The target was hydrogenase maturation factor HypA, from bacteria.

Target sequence: MHEFSISSEIVRTVLDTVEKNNGKKVLSIQLEIGELTLFNIEQVTFLIHELFKGSVAEDAEVKIKTIKARIHCKACGYKGGIRSEREDPFKHFALQTCPQCNSFQNKVEKGRECILKRIQVVR

Starting nanobody, numbered sequentially: QVQLVESGGGLVQAGGSLRLSCAASGSTFSNLNMGWYRQAPGKQRDFLAVIFTSGRTYYADSVKGRFTISRDNAKNTAYLQMNSLKVEDTAVYYCAAWDVLNPDPLYWGQGTQVTVSS

Structure prediction before any mutation:
């Protein structure tokens, strides 16, 4: 999954929603993006702004809230966050292994979201 | 309606370079964001690069530093300069466009074959 694909989908959803509701201008949008998506928030913000240009949303503020991961390890019962960047400099282990027992048998409860929460429009 | 025609594909040795062109017609080119994708046999079509109407660019990690997208609005053409080519870059390369004033649908070219031999 690439930042460009998700940014394009968000933009399409915003513009379609605004059109269906006869909006004249988008003032802001609010997104929630889980840390396990590994999306670069600055790149997503940049891409959305570029894709909004020429539309009723070209001046919209893009607000992004990062959602912390929560996992449940089925091997040892750990419930909590993933490894920090200091504990796993390669990051790929943080997504794949339990910080307590190193098992790959983890259920992700939070942190994979990419949700358009709010669109603020002028009608 | 936008029409896109790719050219410049061919056979090249690993480490070599190619420049792809995408000529656009049927719409005001300066309103088009222009992109490149590729599809290797048995794989899904992969995003490579986009150049926005502003001239700003964005690249997939797999080609960053090796590929450069550019545009020439006077010639209604977008380009993909591909350097340091690898065998795994072998694919059909597709030009894509979307109009900022009418962003649905996304337009596609017919594709041009790039083959990188070892």
């Amino acid at each position: 999954m690439h930042e460009f694909s998700i940014s394009s989908e968000i933009v399409r959803t915003v513009l379609d929603t605004v059109e269906k509701n006869n909006g004249k201008k988008v003032l802001s949008i609010q997104l929630e993006i889980g840390e396990l998506t590994l999306f670069n928030i600055e790149q997503v913000t940049f891409l959305i702004h570029e894709l909004f240009k020429g539309s009723v949303a070209e001046d919209a503020e893009v607000k992004i809230k990062t959602i912390k991961a929560r996992i449940h390890c089925k091997a040892c019962g750990y419930k909590g966050g993933i490894r920090s960047e200091r504990e796993d400099p390669f990051k790929h282990f943080a997504l794949q292994t339990c910080p307590q027992c190193n098992s790959f048998q983890n259920k992700v409860e939070k942190g994979r979201e990419c949700i358009l929460k709010r669109i603020q429009v002028v009608r | 309606q936008v029409q896109l025609v790719e050219s410049g594909g061919g056979l090249v040795q690993a480490g070599g370079s190619l420049r792809l062109s995408c000529a656009a017609s049927g719409s005001t080119f300066s309103n088009l964001n222009m992109g490149w994708y590729r599809q290797a046999p048995g794989k899904q079509r992969d995003f490579l690069a986009v150049i926005f109407t502003s001239g700003r660019t964005y690249y997939a990690d797999s080609v960053k530093g090796r590929f450069t997208i550019s545009r020439d609005n006077a010639k209604n053409t977008a380009y993909l300069q591909m350097n340091s080519l690898k065998v795994e870059d072998t694919a059909v390369y597709y030009c894509a466009a979307w109009d900022v004033l009418n962003p649905d649908p996304l337009y596609w070219g017919q594709g041009t074959q790039v083959t990188v031999s070892s």

All structures and binding changes described here came from computational prediction, and none was measured in the lab.

## Step 1: Y58V and V100W

The sequence containing Y58V and V100W was predicted to bind far more loosely than the starting template. In CDR2, Y58 had hydrogen-bonded to target E3 and packed against target F4, Q43 and L47, while V100 in CDR3 only grazed target K53 and G54. The variant had no reliable pose. Losing the tyrosine seemed the likelier cause, but the edits were not separated.

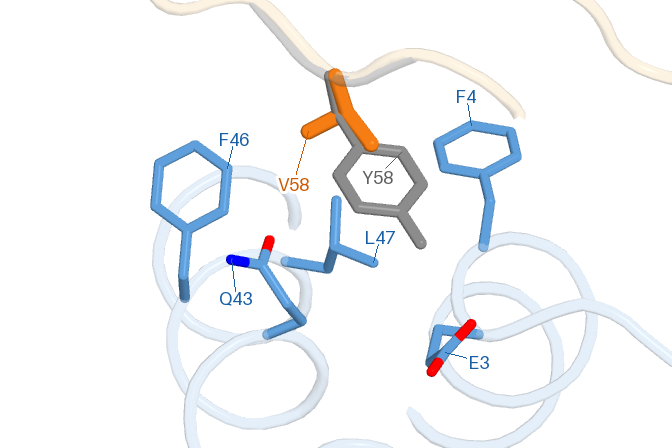
Y58V overlaid on the template's pose near target E3, F4, Q43 and L47, with the old side chain gray, the new one orange and target residues blue. Each close-up shows one of several predicted models, with close polar atoms joined by dashes; the text goes by what most predictions agree on, which may be fewer bonds.

## Step 2: L101Y

Once L101Y was introduced, the nanobody became a tighter predicted binder. The CDR3 leucine had only brushed target G54, whereas tyrosine lay against both G54 and S55, perhaps because a flat ring suited this small-residue loop. Binder P103 gained a backbone hydrogen bond to target S8 and packing with S8 and V11. Binder F52 lost target F4, and binder W98 lost target L51. This variant became the template.

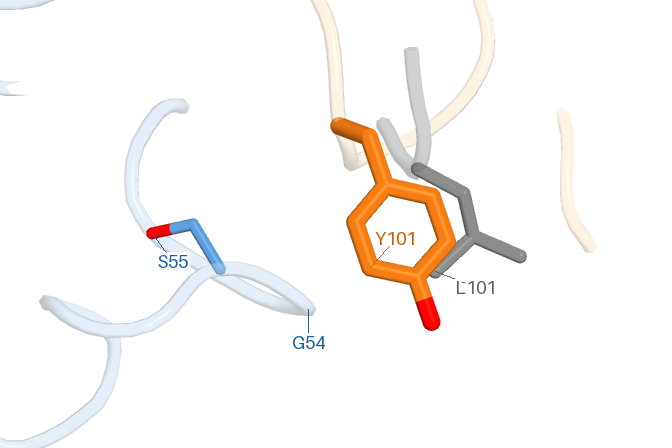
L101Y beside target G54 and S55.

## Step 3: S54P

S54P greatly weakened predicted binding. The CDR2 serine had hydrogen-bonded to target E50, and without it the complex could not be placed confidently. Proline has no hydrogen-bond donor and restricts the backbone, either of which might have mattered.

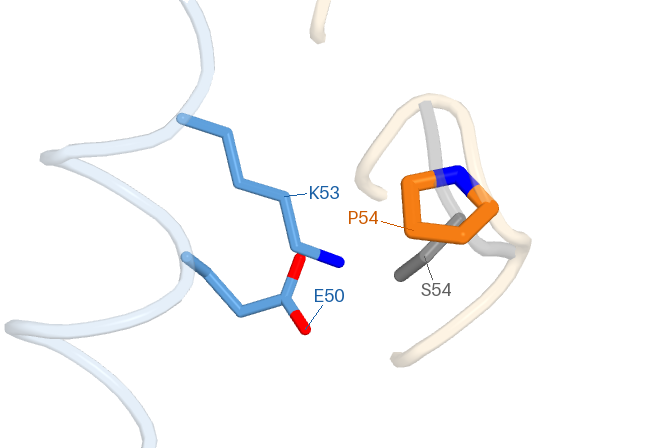
S54P overlaid on the template's pose near target E50 and K53.

## Step 4: S54K

The S54K variant's predicted affinity sank far below the template's. Lysine could in principle have paired with target E50, but it made no consistent contact with the target. A short hydroxyl side chain apparently fitted where a long, flexible cation did not.

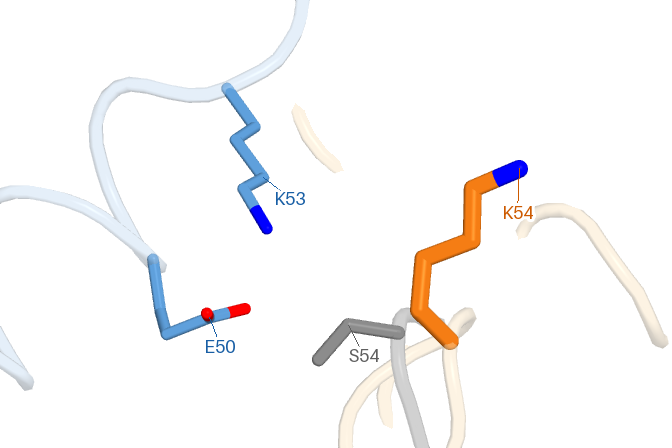
S54K near target E50 and K53.

## Step 5: S54Q

The S54Q variant showed sharply reduced predicted binding. Serine's bond to target E50 gave way to an uncertain pose. Glutamine can also donate hydrogen bonds, so the result suggested that size and geometry mattered as well as polarity.

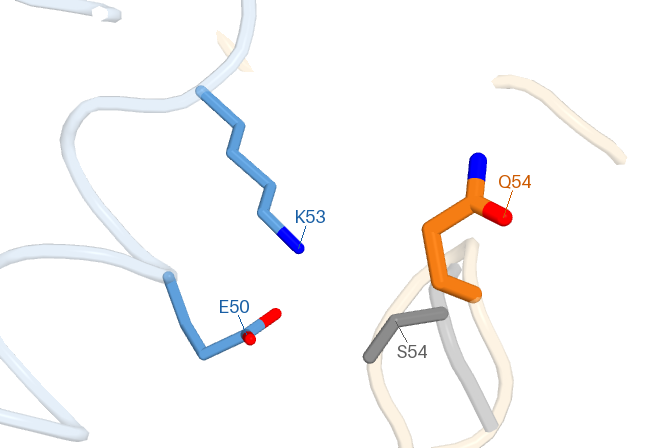
S54Q near target E50 and K53.

## Step 6: F52Q and R56E

The sequence containing F52Q and R56E bound far more loosely in the prediction. In CDR2, F52 had packed against target F46, L47, E50 and L51, and R56 had rested on F46 while forming a salt bridge with E50. No dependable pose remained. The pair put a polar group against a largely hydrophobic helix face and an acid beside an acid, and either could have been costly.

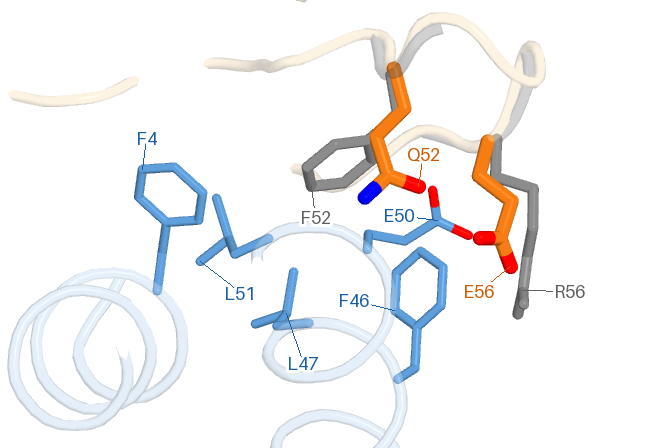
F52Q and R56E overlaid on the template's pose near target F46, L47, E50 and L51.

## Step 7: Y58E

Once Y58E was introduced, the nanobody became a much weaker predicted binder, with no trustworthy pose. This single edit isolated the importance of Y58. Glutamate probably could not replace the ring against target F4 and L47, and it would have brought negative charge toward target E3.

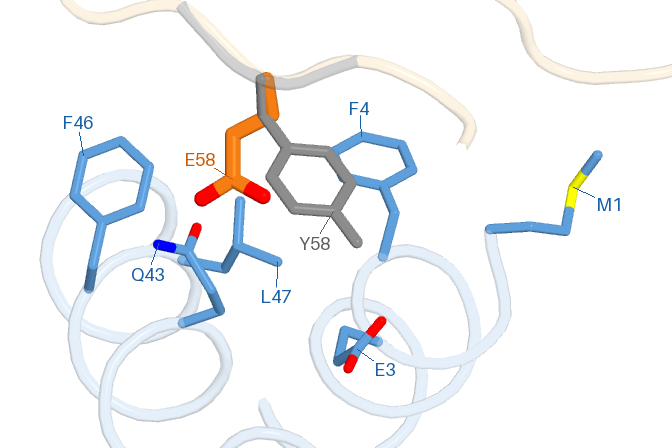
Y58E overlaid on the template's pose near target E3, F4, Q43 and L47.

## Step 8: F52L and Y58H

F52L with Y58H severely weakened predicted binding. Leucine stayed hydrophobic and histidine stayed aromatic, yet the complex had no settled arrangement. The smaller side chains may have underfilled the surface around target L47, which both original rings had touched, though their separate effects were unknown.

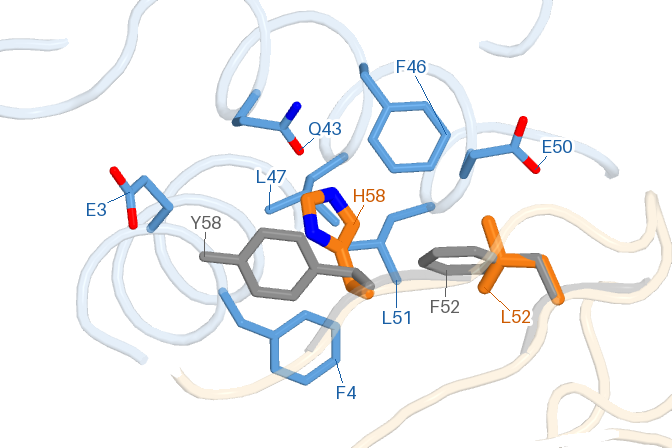
F52L and Y58H overlaid on the template's pose near target F4, F46, L47 and L51.

## Step 9: R56Y

The R56Y variant's computed affinity fell far below the template's, and its pose was unreliable. Tyrosine might have packed on target F46 as arginine had, but it could not form the salt bridge to target E50. Arginine's charge or flexible reach therefore seemed important.

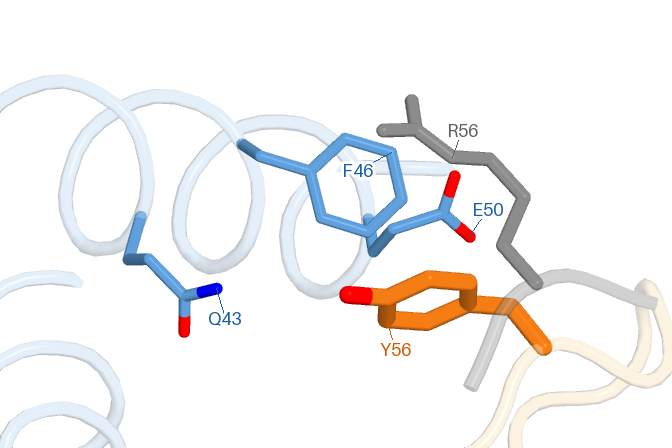
R56Y near target Q43, F46 and E50.

## Step 10: Y58K and D104R

The variant with Y58K and D104R showed greatly reduced predicted binding and no credible pose. Lysine removed the ring from target F4 and L47. In CDR3, D104 had formed a salt bridge with target R12, so arginine would have set like charges together. Neither edit could be blamed alone.

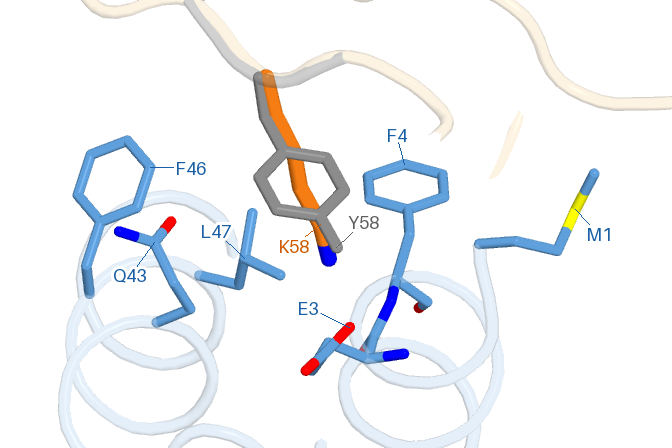
Y58K overlaid on the template's pose near target E3, F4, Q43 and L47.

## Step 11: Y101G and D104N

The sequence containing Y101G and D104N was predicted to bind more tightly. Tyrosine's packing on target G54 and S55 gave way to a backbone-to-backbone hydrogen bond between glycine and target K53, perhaps allowed by glycine's flexibility. N104 lost the salt bridge and only skimmed target R12. Binder W98 regained target L51, while binder P103 lost target S8 and V11. The credit could not be divided, and both edits entered the template.

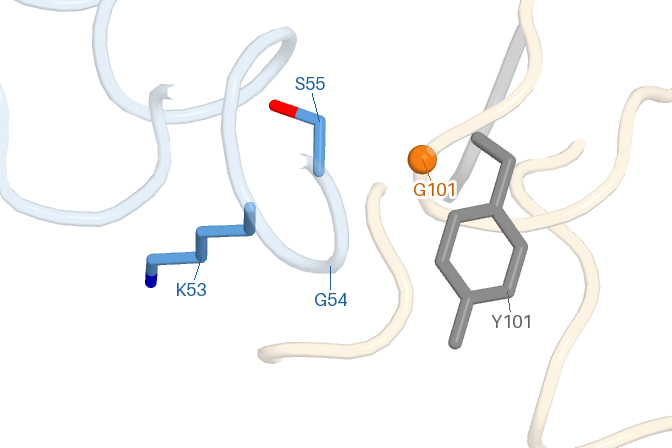
Y101G beside target K53, G54 and S55.

## Step 12: P103V

With P103V introduced, the nanobody became neither a clearly tighter nor a clearly weaker predicted binder. The CDR3 proline had packed on target L15, whereas valine met target S8, V11 and R12. Binder W98 lost target L51. These changes may have balanced out, and the template kept proline.

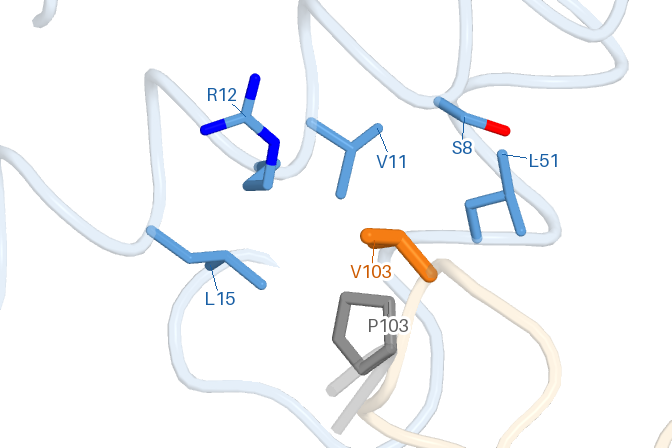
P103V near target S8, V11, R12 and L15.

## Step 13: F52W and S54T

F52W with S54T markedly weakened predicted binding, leaving the pose unresolved. Tryptophan may have been too bulky for phenylalanine's place against target F46, L47, E50 and L51, or threonine's extra methyl may have disturbed the hydrogen bond to E50. The step did not distinguish these possibilities.

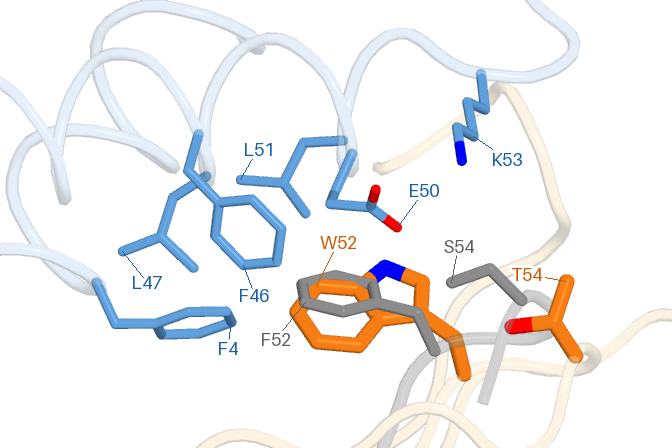
F52W and S54T near target F46, L47, E50 and L51.

## Step 14: D99P

The D99P variant's predicted affinity rose above the template's. Neither residue at this CDR3 position touched the target consistently, but binder P103 recovered its backbone hydrogen bond to target S8 and packed on V11 and R12. Proline may have acted indirectly by holding the loop in a favorable shape. D99P was carried forward.

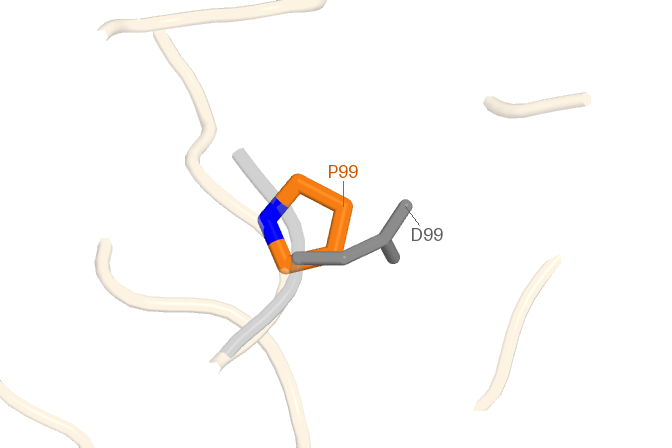
D99P, with no target residue close enough to be drawn.

## Step 15: Y58R

The Y58R variant showed much poorer predicted binding. Tyrosine had bonded to target E3 and packed on F4, Q43, F46 and L47. Arginine kept only F46, despite a charge complementary to E3. Binder F52 also lost target L51, and the hydrogen bonds from binder S54 to target E50 and binder N104 to target S8 disappeared. Y58 thus appeared to steady the wider interface.

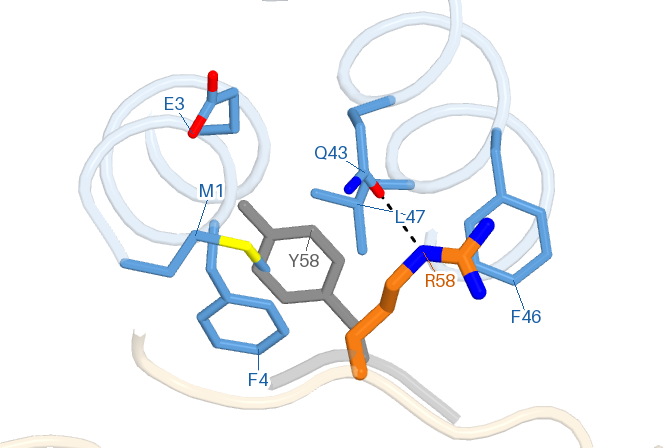
Y58R near target E3, F4, Q43, F46 and L47.

## Step 16: F52W and P103D

The sequence containing F52W and P103D was modelled as binding far more loosely, without a well-defined pose. Tryptophan again enlarged the ring facing target L47 and L51. Aspartate might have attracted target R12, but it put charge where proline had packed on target V11. Both F52W variants fared badly, although each carried a second edit.

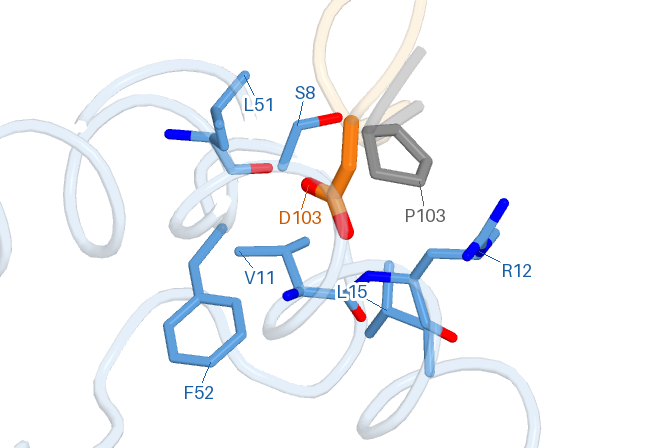
P103D overlaid on the template's pose near target S8, V11, R12 and L15.

## Step 17: G101R

Once G101R was introduced, the nanobody became a weaker predicted binder. Arginine kept the backbone bond to target K53 and added packing on G54 and S55, while binder P103 gained packing on target S8. These contacts did not explain the decline. The template kept glycine.

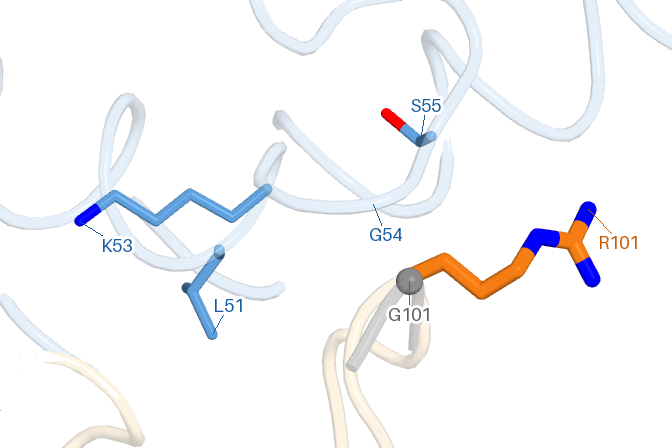
G101R beside target K53, G54 and S55.

## Final design and target preferences

The best design carried D99P, L101G and D104N. It had a confidently modelled interface and was predicted to bind far better than the starting nanobody.

Final sequence: QVQLVESGGGLVQAGGSLRLSCAASGSTFSNLNMGWYRQAPGKQRDFLAVIFTSGRTYYADSVKGRFTISRDNAKNTAYLQMNSLKVEDTAVYYCAAWPVGNPNPLYWGQGTQVTVSS

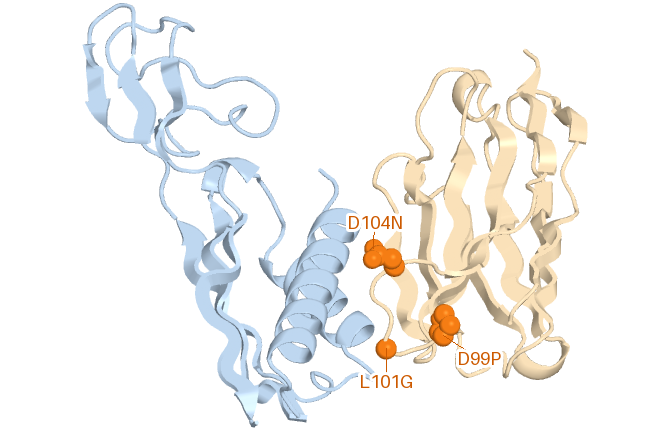
The final complex, with the target pale blue, the binder pale orange and side chains that differ from the start as orange spheres.

The predictions favored keeping CDR2 intact. Binder Y58 supplied a ring for target F4, F46 and L47 and a hydrogen bond to E3, and binder F52 covered target F46, L47, E50 and L51. Position 54 favored a small serine bonded to target E50. Position 56 favored arginine over tyrosine, although the final model showed only its packing on target F46, without the salt bridge. Binder F47, V50 and W98, never edited, added hydrophobic packing on target F4.

The predicted gains came from CDR3. They favored proline at 99, glycine at 101 for a backbone bond to target K53, and proline or valine at 103 against target V11 and R12. Asparagine at 104, tested only alongside Y101G, ended up bonded to target S8. The predictions argued against charge at 58, longer side chains or proline at 54, and arginine at 101. Replacing binder F52 also looked risky, though it was never changed alone.